# Shaping a minibinder against a gammaproteobacterial phosphohydrolase

The target is a phosphohydrolase from Gammaproteobacteria, or possibly one domain of it: MDLHYWQSQFEAWLGKNHHEQDSAHDIFHFRRVWGTAQKLSTDEDVDWLVVLTACYFHDIVSLPKNHPDRHRSSVLAADAARRILMNDFPAYPEEKLAAVSHAIEAHSFSAHIAPMTSEAKIVQDADRLEALGAIGLARVFAVSGGLGRFAI

The starting design is a helical minibinder of 81 residues: GPIEAALEEMNRMKKEYSEEDVNSPELKKAFKEAQASPKLKKILEENVLLQLEYLKKQYMKIYGITEDEFYEVYREALKNQ

In silico complex, binder last:
Amino acid sequence: MDLHYWQSQFEAWLGKNHHEQDSAHDIFHFRRVWGTAQKLSTDEDVDWLVVLTACYFHDIVSLPKNHPDRHRSSVLAADAARRILMNDFPAYPEEKLAAVSHAIEAHSFSAHIAPMTSEAKIVQDADRLEALGAIGLARVFAVSGGLGRFAI
Amino acid sequence: GPIEAALEEMNRMKKEYSEEDVNSPELKKAFKEAQASPKLKKILEENVLLQLEYLKKQYMKIYGITEDEFYEVYREALKNQ
Repeated sequence: MDLHYWQSQFEAWLGKNHHEQDSAHDIFHFRRVWGTAQKLSTDEDVDWLVVLTACYFHDIVSLPKNHPDRHRSSVLAADAARRILMNDFPAYPEEKLAAVSHAIEAHSFSAHIAPMTSEAKIVQDADRLEALGAIGLARVFAVSGGLGRFAI
Repeated sequence: GPIEAALEEMNRMKKEYSEEDVNSPELKKAFKEAQASPKLKKILEENVLLQLEYLKKQYMKIYGITEDEFYEVYREALKNQ
């Protein structure tokens, strides 16, 4: 199965089972992170199915920013993703589940889990760029200074 | 009215990200690294534009405002910086 097949499967699953709560957790967020991941690297010997999978499930469990246990969000998301893949995607390669779990667990700075694989590093960087883009959006524009909006 | 509702929500979203910035040394470091790399800076700029376009479409749909009204809300939300 190619990456487009899996991307379509994950988006269909998320559309049925994961209702958007805000823009940070909707399907367009996951799609942007996947798009950014592909821009970060095309020349590495990277398991792009692992990257794709982690991009689409990394935030499936997300505790509020002020929640005392929010540092556990990425670990909970990894556990949920593993269960979803095992239960709802029987054709998914079981040998990739550990790499997906690690990439999800390690994507968040607050979990304090170092990314140990190329896949996890790419997912972390893509998610970081997504967060930086949101911050950049919040900081971009003075009325007179459109060109300066990216000088963050 | 719908413009006021859109502004209230955008101010809430902006405040959430501002608080995250203050409390995230890792994210501050990531900003510095991205600005120092021409490749990463370009990817970041592209991501900001994608997020702005998405936000515009969502606000236009949810609040029934025009594109020009969205940019008025956006400019107003930024005045508190």

The site centers on target residues 128–139, where a largely nonpolar stretch, including L132, L137 and A138, lies between the charged R128, E130 and R139. Another target helix supplies F28, R32, K39 and L40. The binder's third helix spans both regions, with its other helices gathered around the first.

All structures here, and all verdicts on whether a change strengthens, weakens or maintains binding, are computed rather than measured. Each variant is made from the best design so far, the incumbent, and compared with it. Mutations always refer to the binder.

## 1. A34→E

A34→E, in helix 2, is predicted to diminish binding. The alanine just grazes target L132, and the glutamate variant cannot be placed reliably on the target. A charge may be unwelcome beside that leucine. The starting design remains the incumbent.

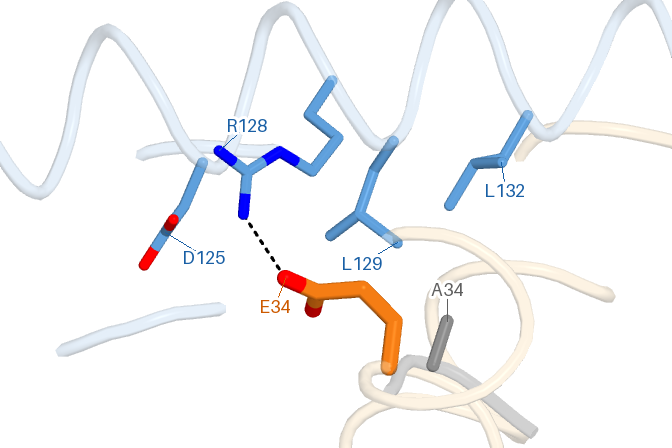
A34→E near target R128, L129 and L132, with the old side chain gray, the new one orange and target residues blue. The close-ups each come from a single predicted structure, whose polar contacts are dashed; the text follows the consensus of the predictions, so the two can differ.

## 2. A30→M

Also in helix 2, A30→M is computed to be strongly favorable. Alanine reaches only target L132, whereas the long, flexible methionine also lies against D125, R128 and L129. The binder shifts, and its L27 trades target I135 for R128 and A131. Broader coverage of this helix plausibly explains the gain, and the variant becomes the incumbent.

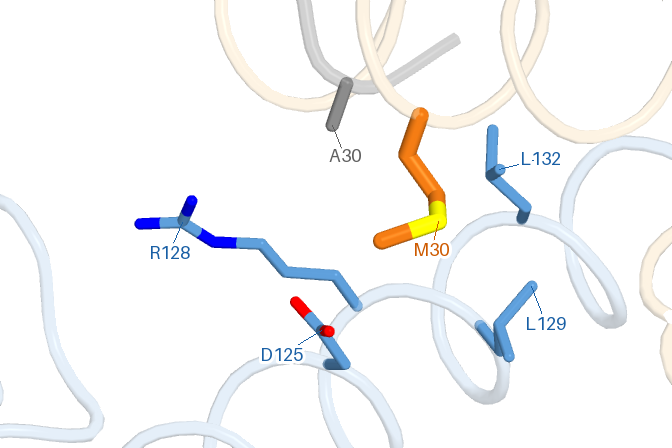
A30→M with target D125, R128, L129 and L132.

## 3. I43→V

With I43→V in helix 3, the design is far less likely to bind, by the model. Isoleucine rests against target K39 and L40. Valine is only one carbon smaller, yet yields no dependable complex, suggesting that this contact needs the extra reach. I43 stays.

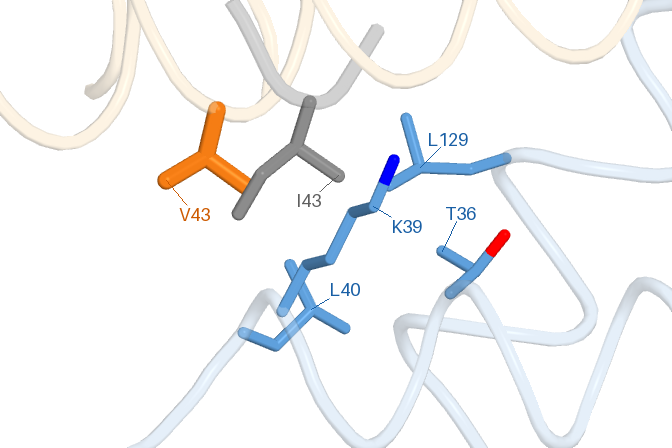
I43→V with target T36, K39, L40 and L129.

## 4. K14→E, L44→R, E45→T and L50→F

The predicted effect of K14→E, L44→R, E45→T and L50→F is strongly negative, and the binder's placement becomes uncertain. In the incumbent, L44 sits among target L129, L132, F141 and L147. Burying arginine in that oily patch is a likely cause, although the other mutations cannot be cleared. None is kept.

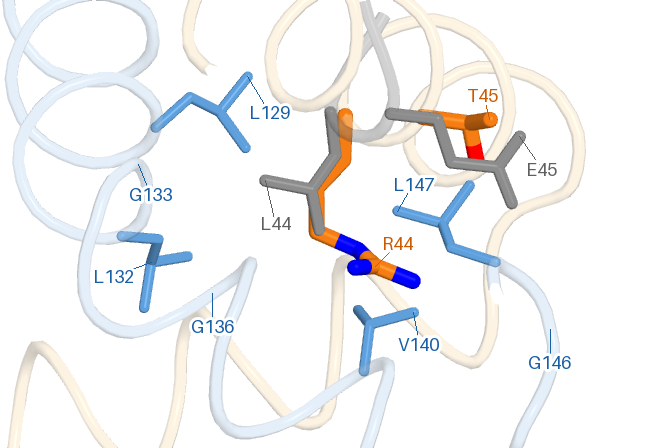
L44→R and E45→T near target L129, L132, G146 and L147.

## 5. Y54→D

Y54→D, in helix 3, is predicted to boost binding. Tyrosine hydrogen-bonds to target H25 and leans on F28. Aspartate gives up H25, retains F28 and forms a salt bridge with target R32, while binder Q58 also comes to meet F28. The charge pairing appears to repay the lost hydrogen bonds, and D54 is carried forward.

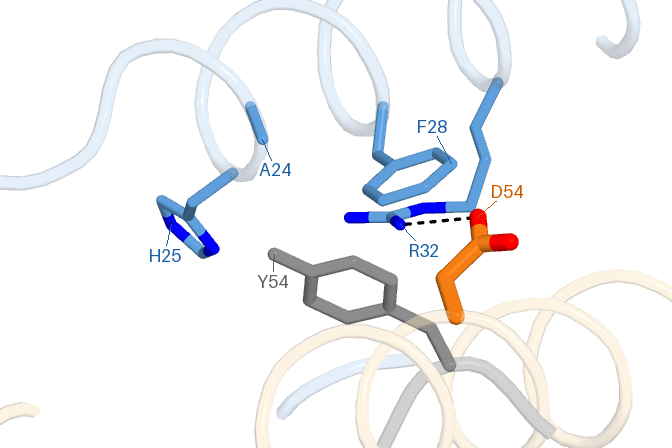
Y54→D with target H25, F28 and R32.

## 6. K14→F and M30→A

Together, K14→F and M30→A are computed to be favorable. In helix 1, lysine only brushes target A138, whereas phenylalanine settles against L137 and A138. Restoring alanine at position 30 gives up most of methionine's contacts. Since methionine was strongly favored earlier, the new nonpolar packing of F14 probably supplies the gain, though it is not tested alone. Both mutations enter the incumbent.

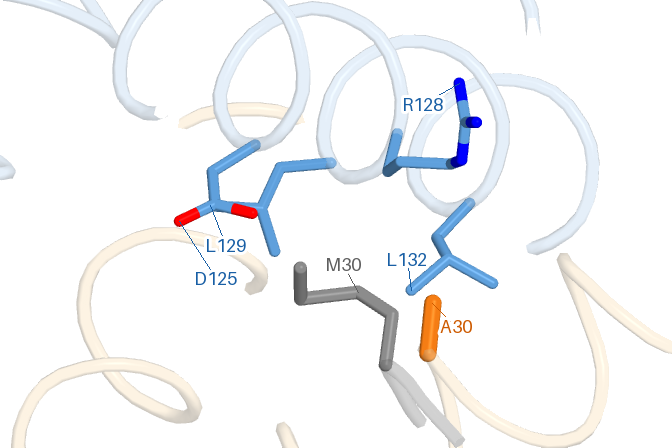
M30→A with target D125, R128, L129 and L132.

## 7. Q58→Y

Q58→Y, in helix 3, leaves predicted binding about the same. Glutamine contacts target H25 and F28. Tyrosine keeps H25 but exchanges F28 for a hydrogen bond to target D22, apparently an even trade. Q58 is retained.

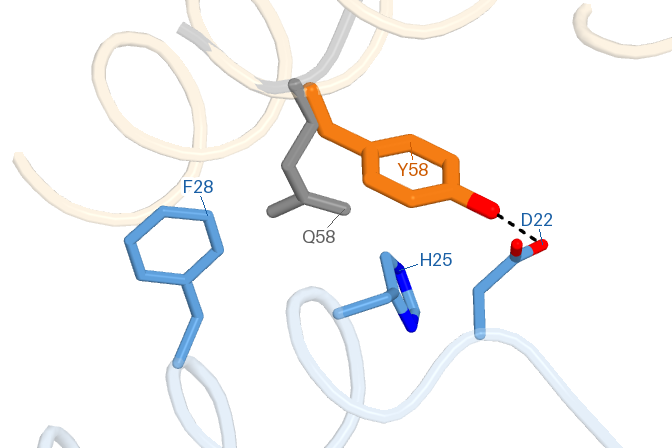
Q58→Y with target D22, H25 and F28.

## 8. E16→P, L40→F, I62→V and L78→K

The variant carrying E16→P, L40→F, I62→V and L78→K is predicted to bind more weakly. In helix 4, L78 touches target V140, while lysine instead meets R139 and hydrogen-bonds to the F141 backbone. Binder F40 also makes firmer contact with target L40. These contacts do not readily explain the loss, which may reflect proline disturbing helix 1. The incumbent stands.

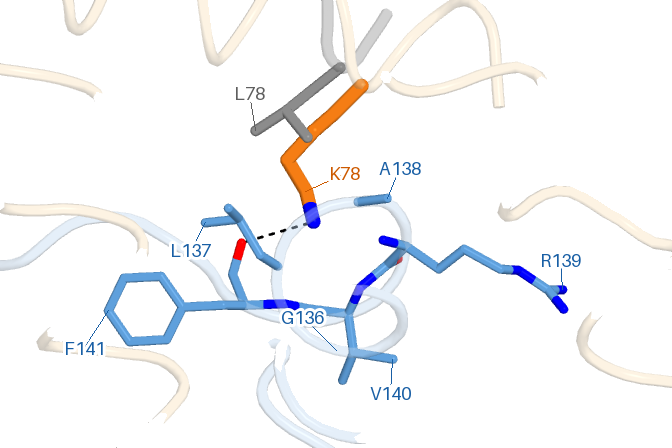
L78→K near target R139, V140 and F141.

## 9. I62→K

The predicted effect of I62→K is neutral. This helix 3 isoleucine has no lasting contact with the target, and lysine scarcely reaches target D22, as befits a peripheral position. The mutation is not adopted.

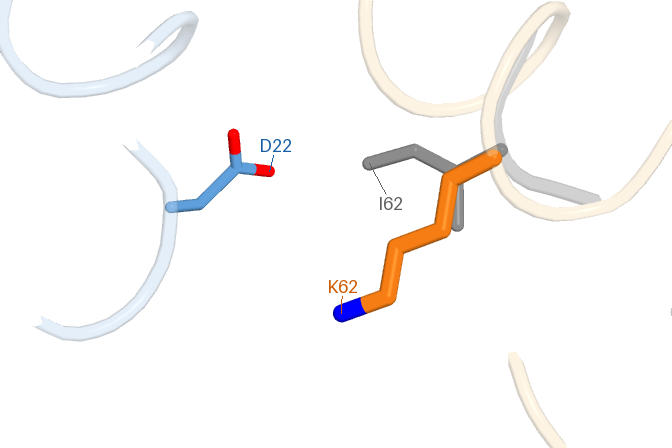
I62→K with target D22.

## 10. Y17→W and Q81→N

Y17→W with Q81→N is about as likely to bind as the incumbent, by the model. Either ring at position 17 covers target A134, with tyrosine also touching A138 and tryptophan L137. At the binder's end, N81 adds a hydrogen bond to the backbone of target A138, without evident benefit. Neither mutation is kept.

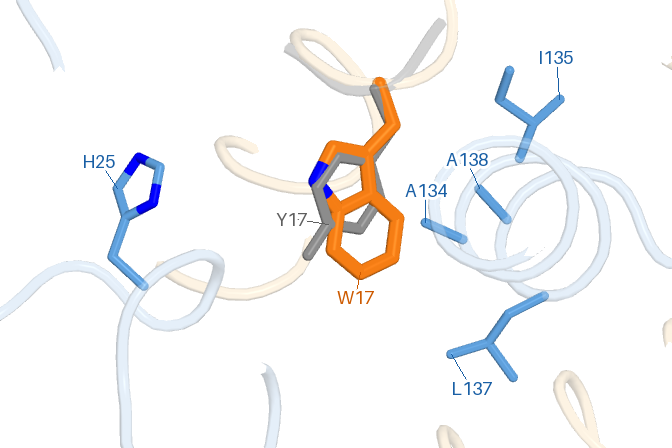
Y17→W near target A134, L137 and A138.

## 11. E19→Y

E19→Y, in helix 1, is computed to make little difference. Glutamate only skims target K65, and tyrosine finds no consistent partner, so there seems little to lose or gain. The incumbent is unchanged.

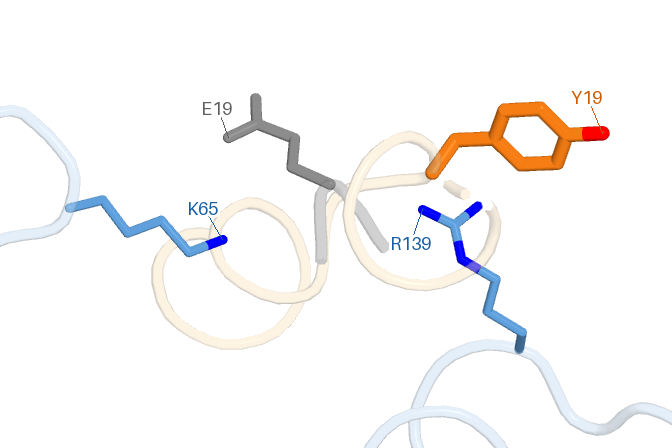
E19→Y with target K65 and R139.

## 12. K39→H

K39→H, in helix 3, is predicted to preserve binding. The binder's lysine touches target L40 and hydrogen-bonds to its backbone, while histidine bonds to the backbone of target K39. One bond apparently substitutes for the other, and the binder keeps its lysine.

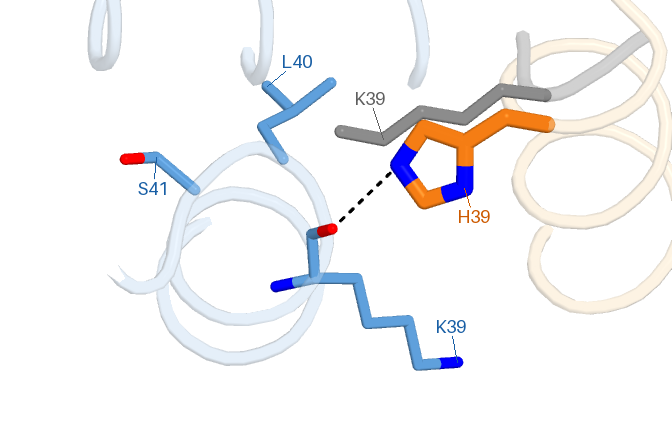
Binder K39→H with target K39, L40 and S41.

## 13. E16→R, L52→F, L55→A and Q58→L

Combining E16→R, L52→F, L55→A and Q58→L is predicted to diminish binding sharply. R16 gains salt bridges to target D26 and D59, and F52 extends beyond target L137 to F141 and I152. However, the binder shifts, its Y74 loses a hydrogen bond to the target L137 backbone, and its Y17 and D21 leave target A138 and I135, respectively. The new contacts may come at the expense of a better overall fit. The variant is set aside.

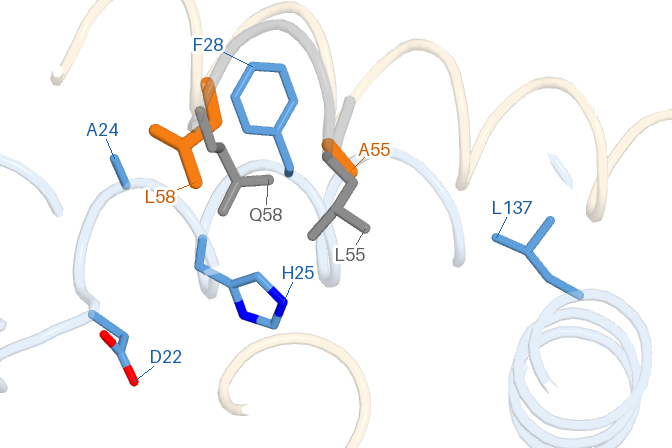
Q58→L and L55→A near target A24, H25, F28 and L137.

## 14. F14→I, Q51→A, Q58→F and Y74→W

F14→I, Q51→A, Q58→F and Y74→W are computed to be highly unfavorable as a group. Isoleucine loses the hold of F14 on target L137 and A138. Alanine cannot make the hydrogen bonds from Q51 to the side chain and backbone of target E130, and tryptophan drops the bond from Y74 to the target L137 backbone. Any of these losses could matter, and the incumbent remains.

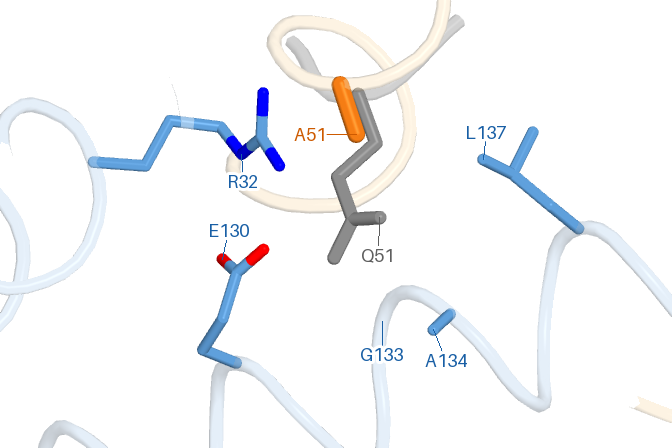
Q51→A near target R32, E130 and A134.

## 15. F14→L, S18→E, F31→I and N47→Y

With F14→L, S18→E, F31→I and N47→Y, the design is predicted to bind much more weakly, and no trustworthy arrangement emerges. In the incumbent, N47 hydrogen-bonds to target E130, and F31 lies against target L132 and F150. A bulky tyrosine may not fit, and removing the rings at 14 and 31 may leave gaps, but these effects cannot be separated. All are discarded.

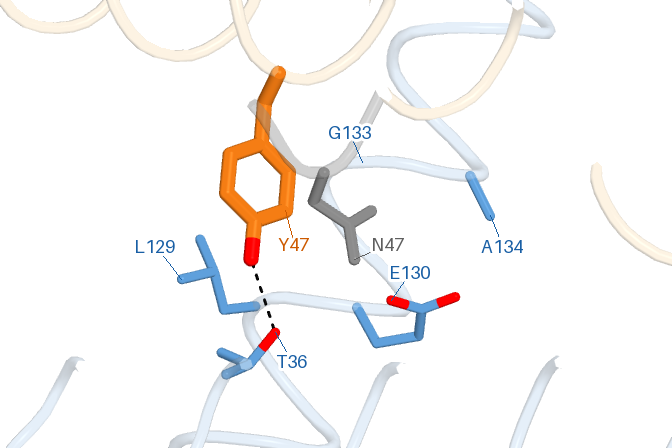
N47→Y near target T36, E130 and G133.

## 16. S18→I, E19→D, D21→G and V22→E

For S18→I, E19→D, D21→G and V22→E, all in helix 1, the predicted effect is positive. Serine hardly reaches target R139, whereas isoleucine lies against both A138 and R139. Glycine removes the salt bridge from binder D21 to target R139, but the new E22 takes it over. Binder D19 has no stable partner. The group seems to add nonpolar contact while preserving the charge pair, and this variant becomes the incumbent.

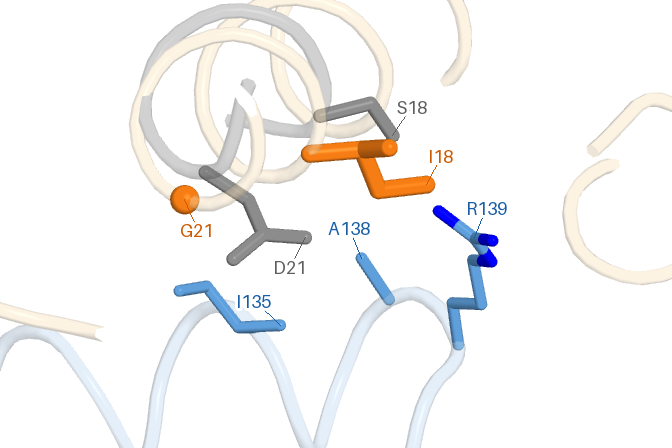
D21→G and S18→I with target I135, A138 and R139.

## 17. E22→K, E26→R, E45→G and D54→K

E22→K, E26→R, E45→G and D54→K make the design far less likely to bind, by the model, leaving no credible bound structure. Binder E22, E26 and D54 pair with target R139, R128 and R32, respectively. Reversing their charges probably turns attraction into repulsion, and glycine may also loosen helix 3. The incumbent holds.

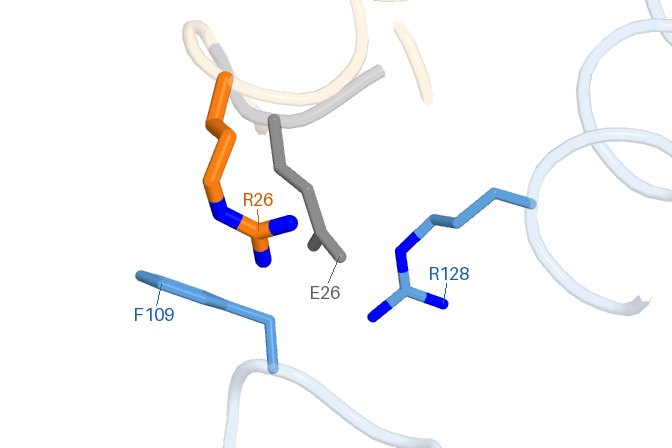
E26→R with target F109 and R128, the variant being overlaid on the earlier design's pose.

## The best design and what the target favors

The best design overall is variant 16: GPIEAALEEMNRMFKEYIDEGENSPELKKAFKEAQASPKLKKILEENVLLQLEDLKKQYMKIYGITEDEFYEVYREALKNQ

It differs from the start by K14→F, S18→I, E19→D, D21→G, V22→E and Y54→D. It is predicted to bind much more tightly than the start, and its interface is modelled with confidence.

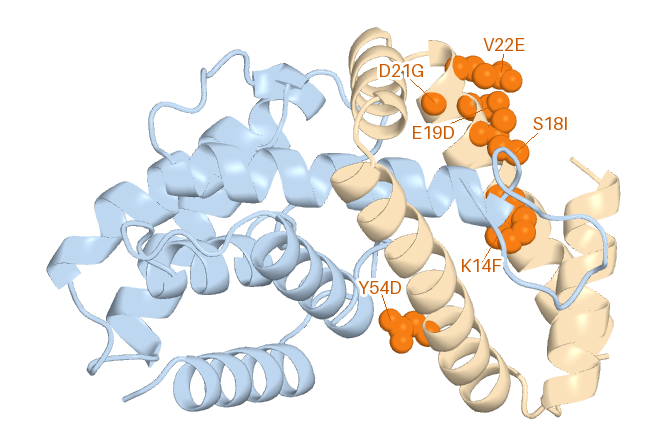
The whole final complex, with the target pale blue, the binder pale orange and side chains that differ from the start as orange spheres.

The predictions favor nonpolar cover over the target's central stretch: binder L27, F31 and L44 around target L132, and binder F14, Y17, I18, L52 and L78 across target A134 to A138. Position 17 appears to accept tyrosine or tryptophan, while position 43 prefers isoleucine to valine. Methionine at 30 is favored when introduced alone, although the best design has alanine.

Around this cover, the favored design places hydrogen-bonding side chains, with binder N47 and Q51 facing target E130 and binder Y74 facing the backbone of target L137. Acidic residues at binder positions 22, 26 and 54 meet the target's arginines. Single substitutions at binder positions 19, 39, 58 and 62 change little.

The predictions argue against glutamate at 34 and valine at 43. Less certainly, because the evidence comes from combined mutations, they also discourage a charge at 44, proline in helix 1, smaller side chains at 14 and 31, loss of the hydrogen bonds at 47, 51 and 74, and positive charges opposite the target's arginines.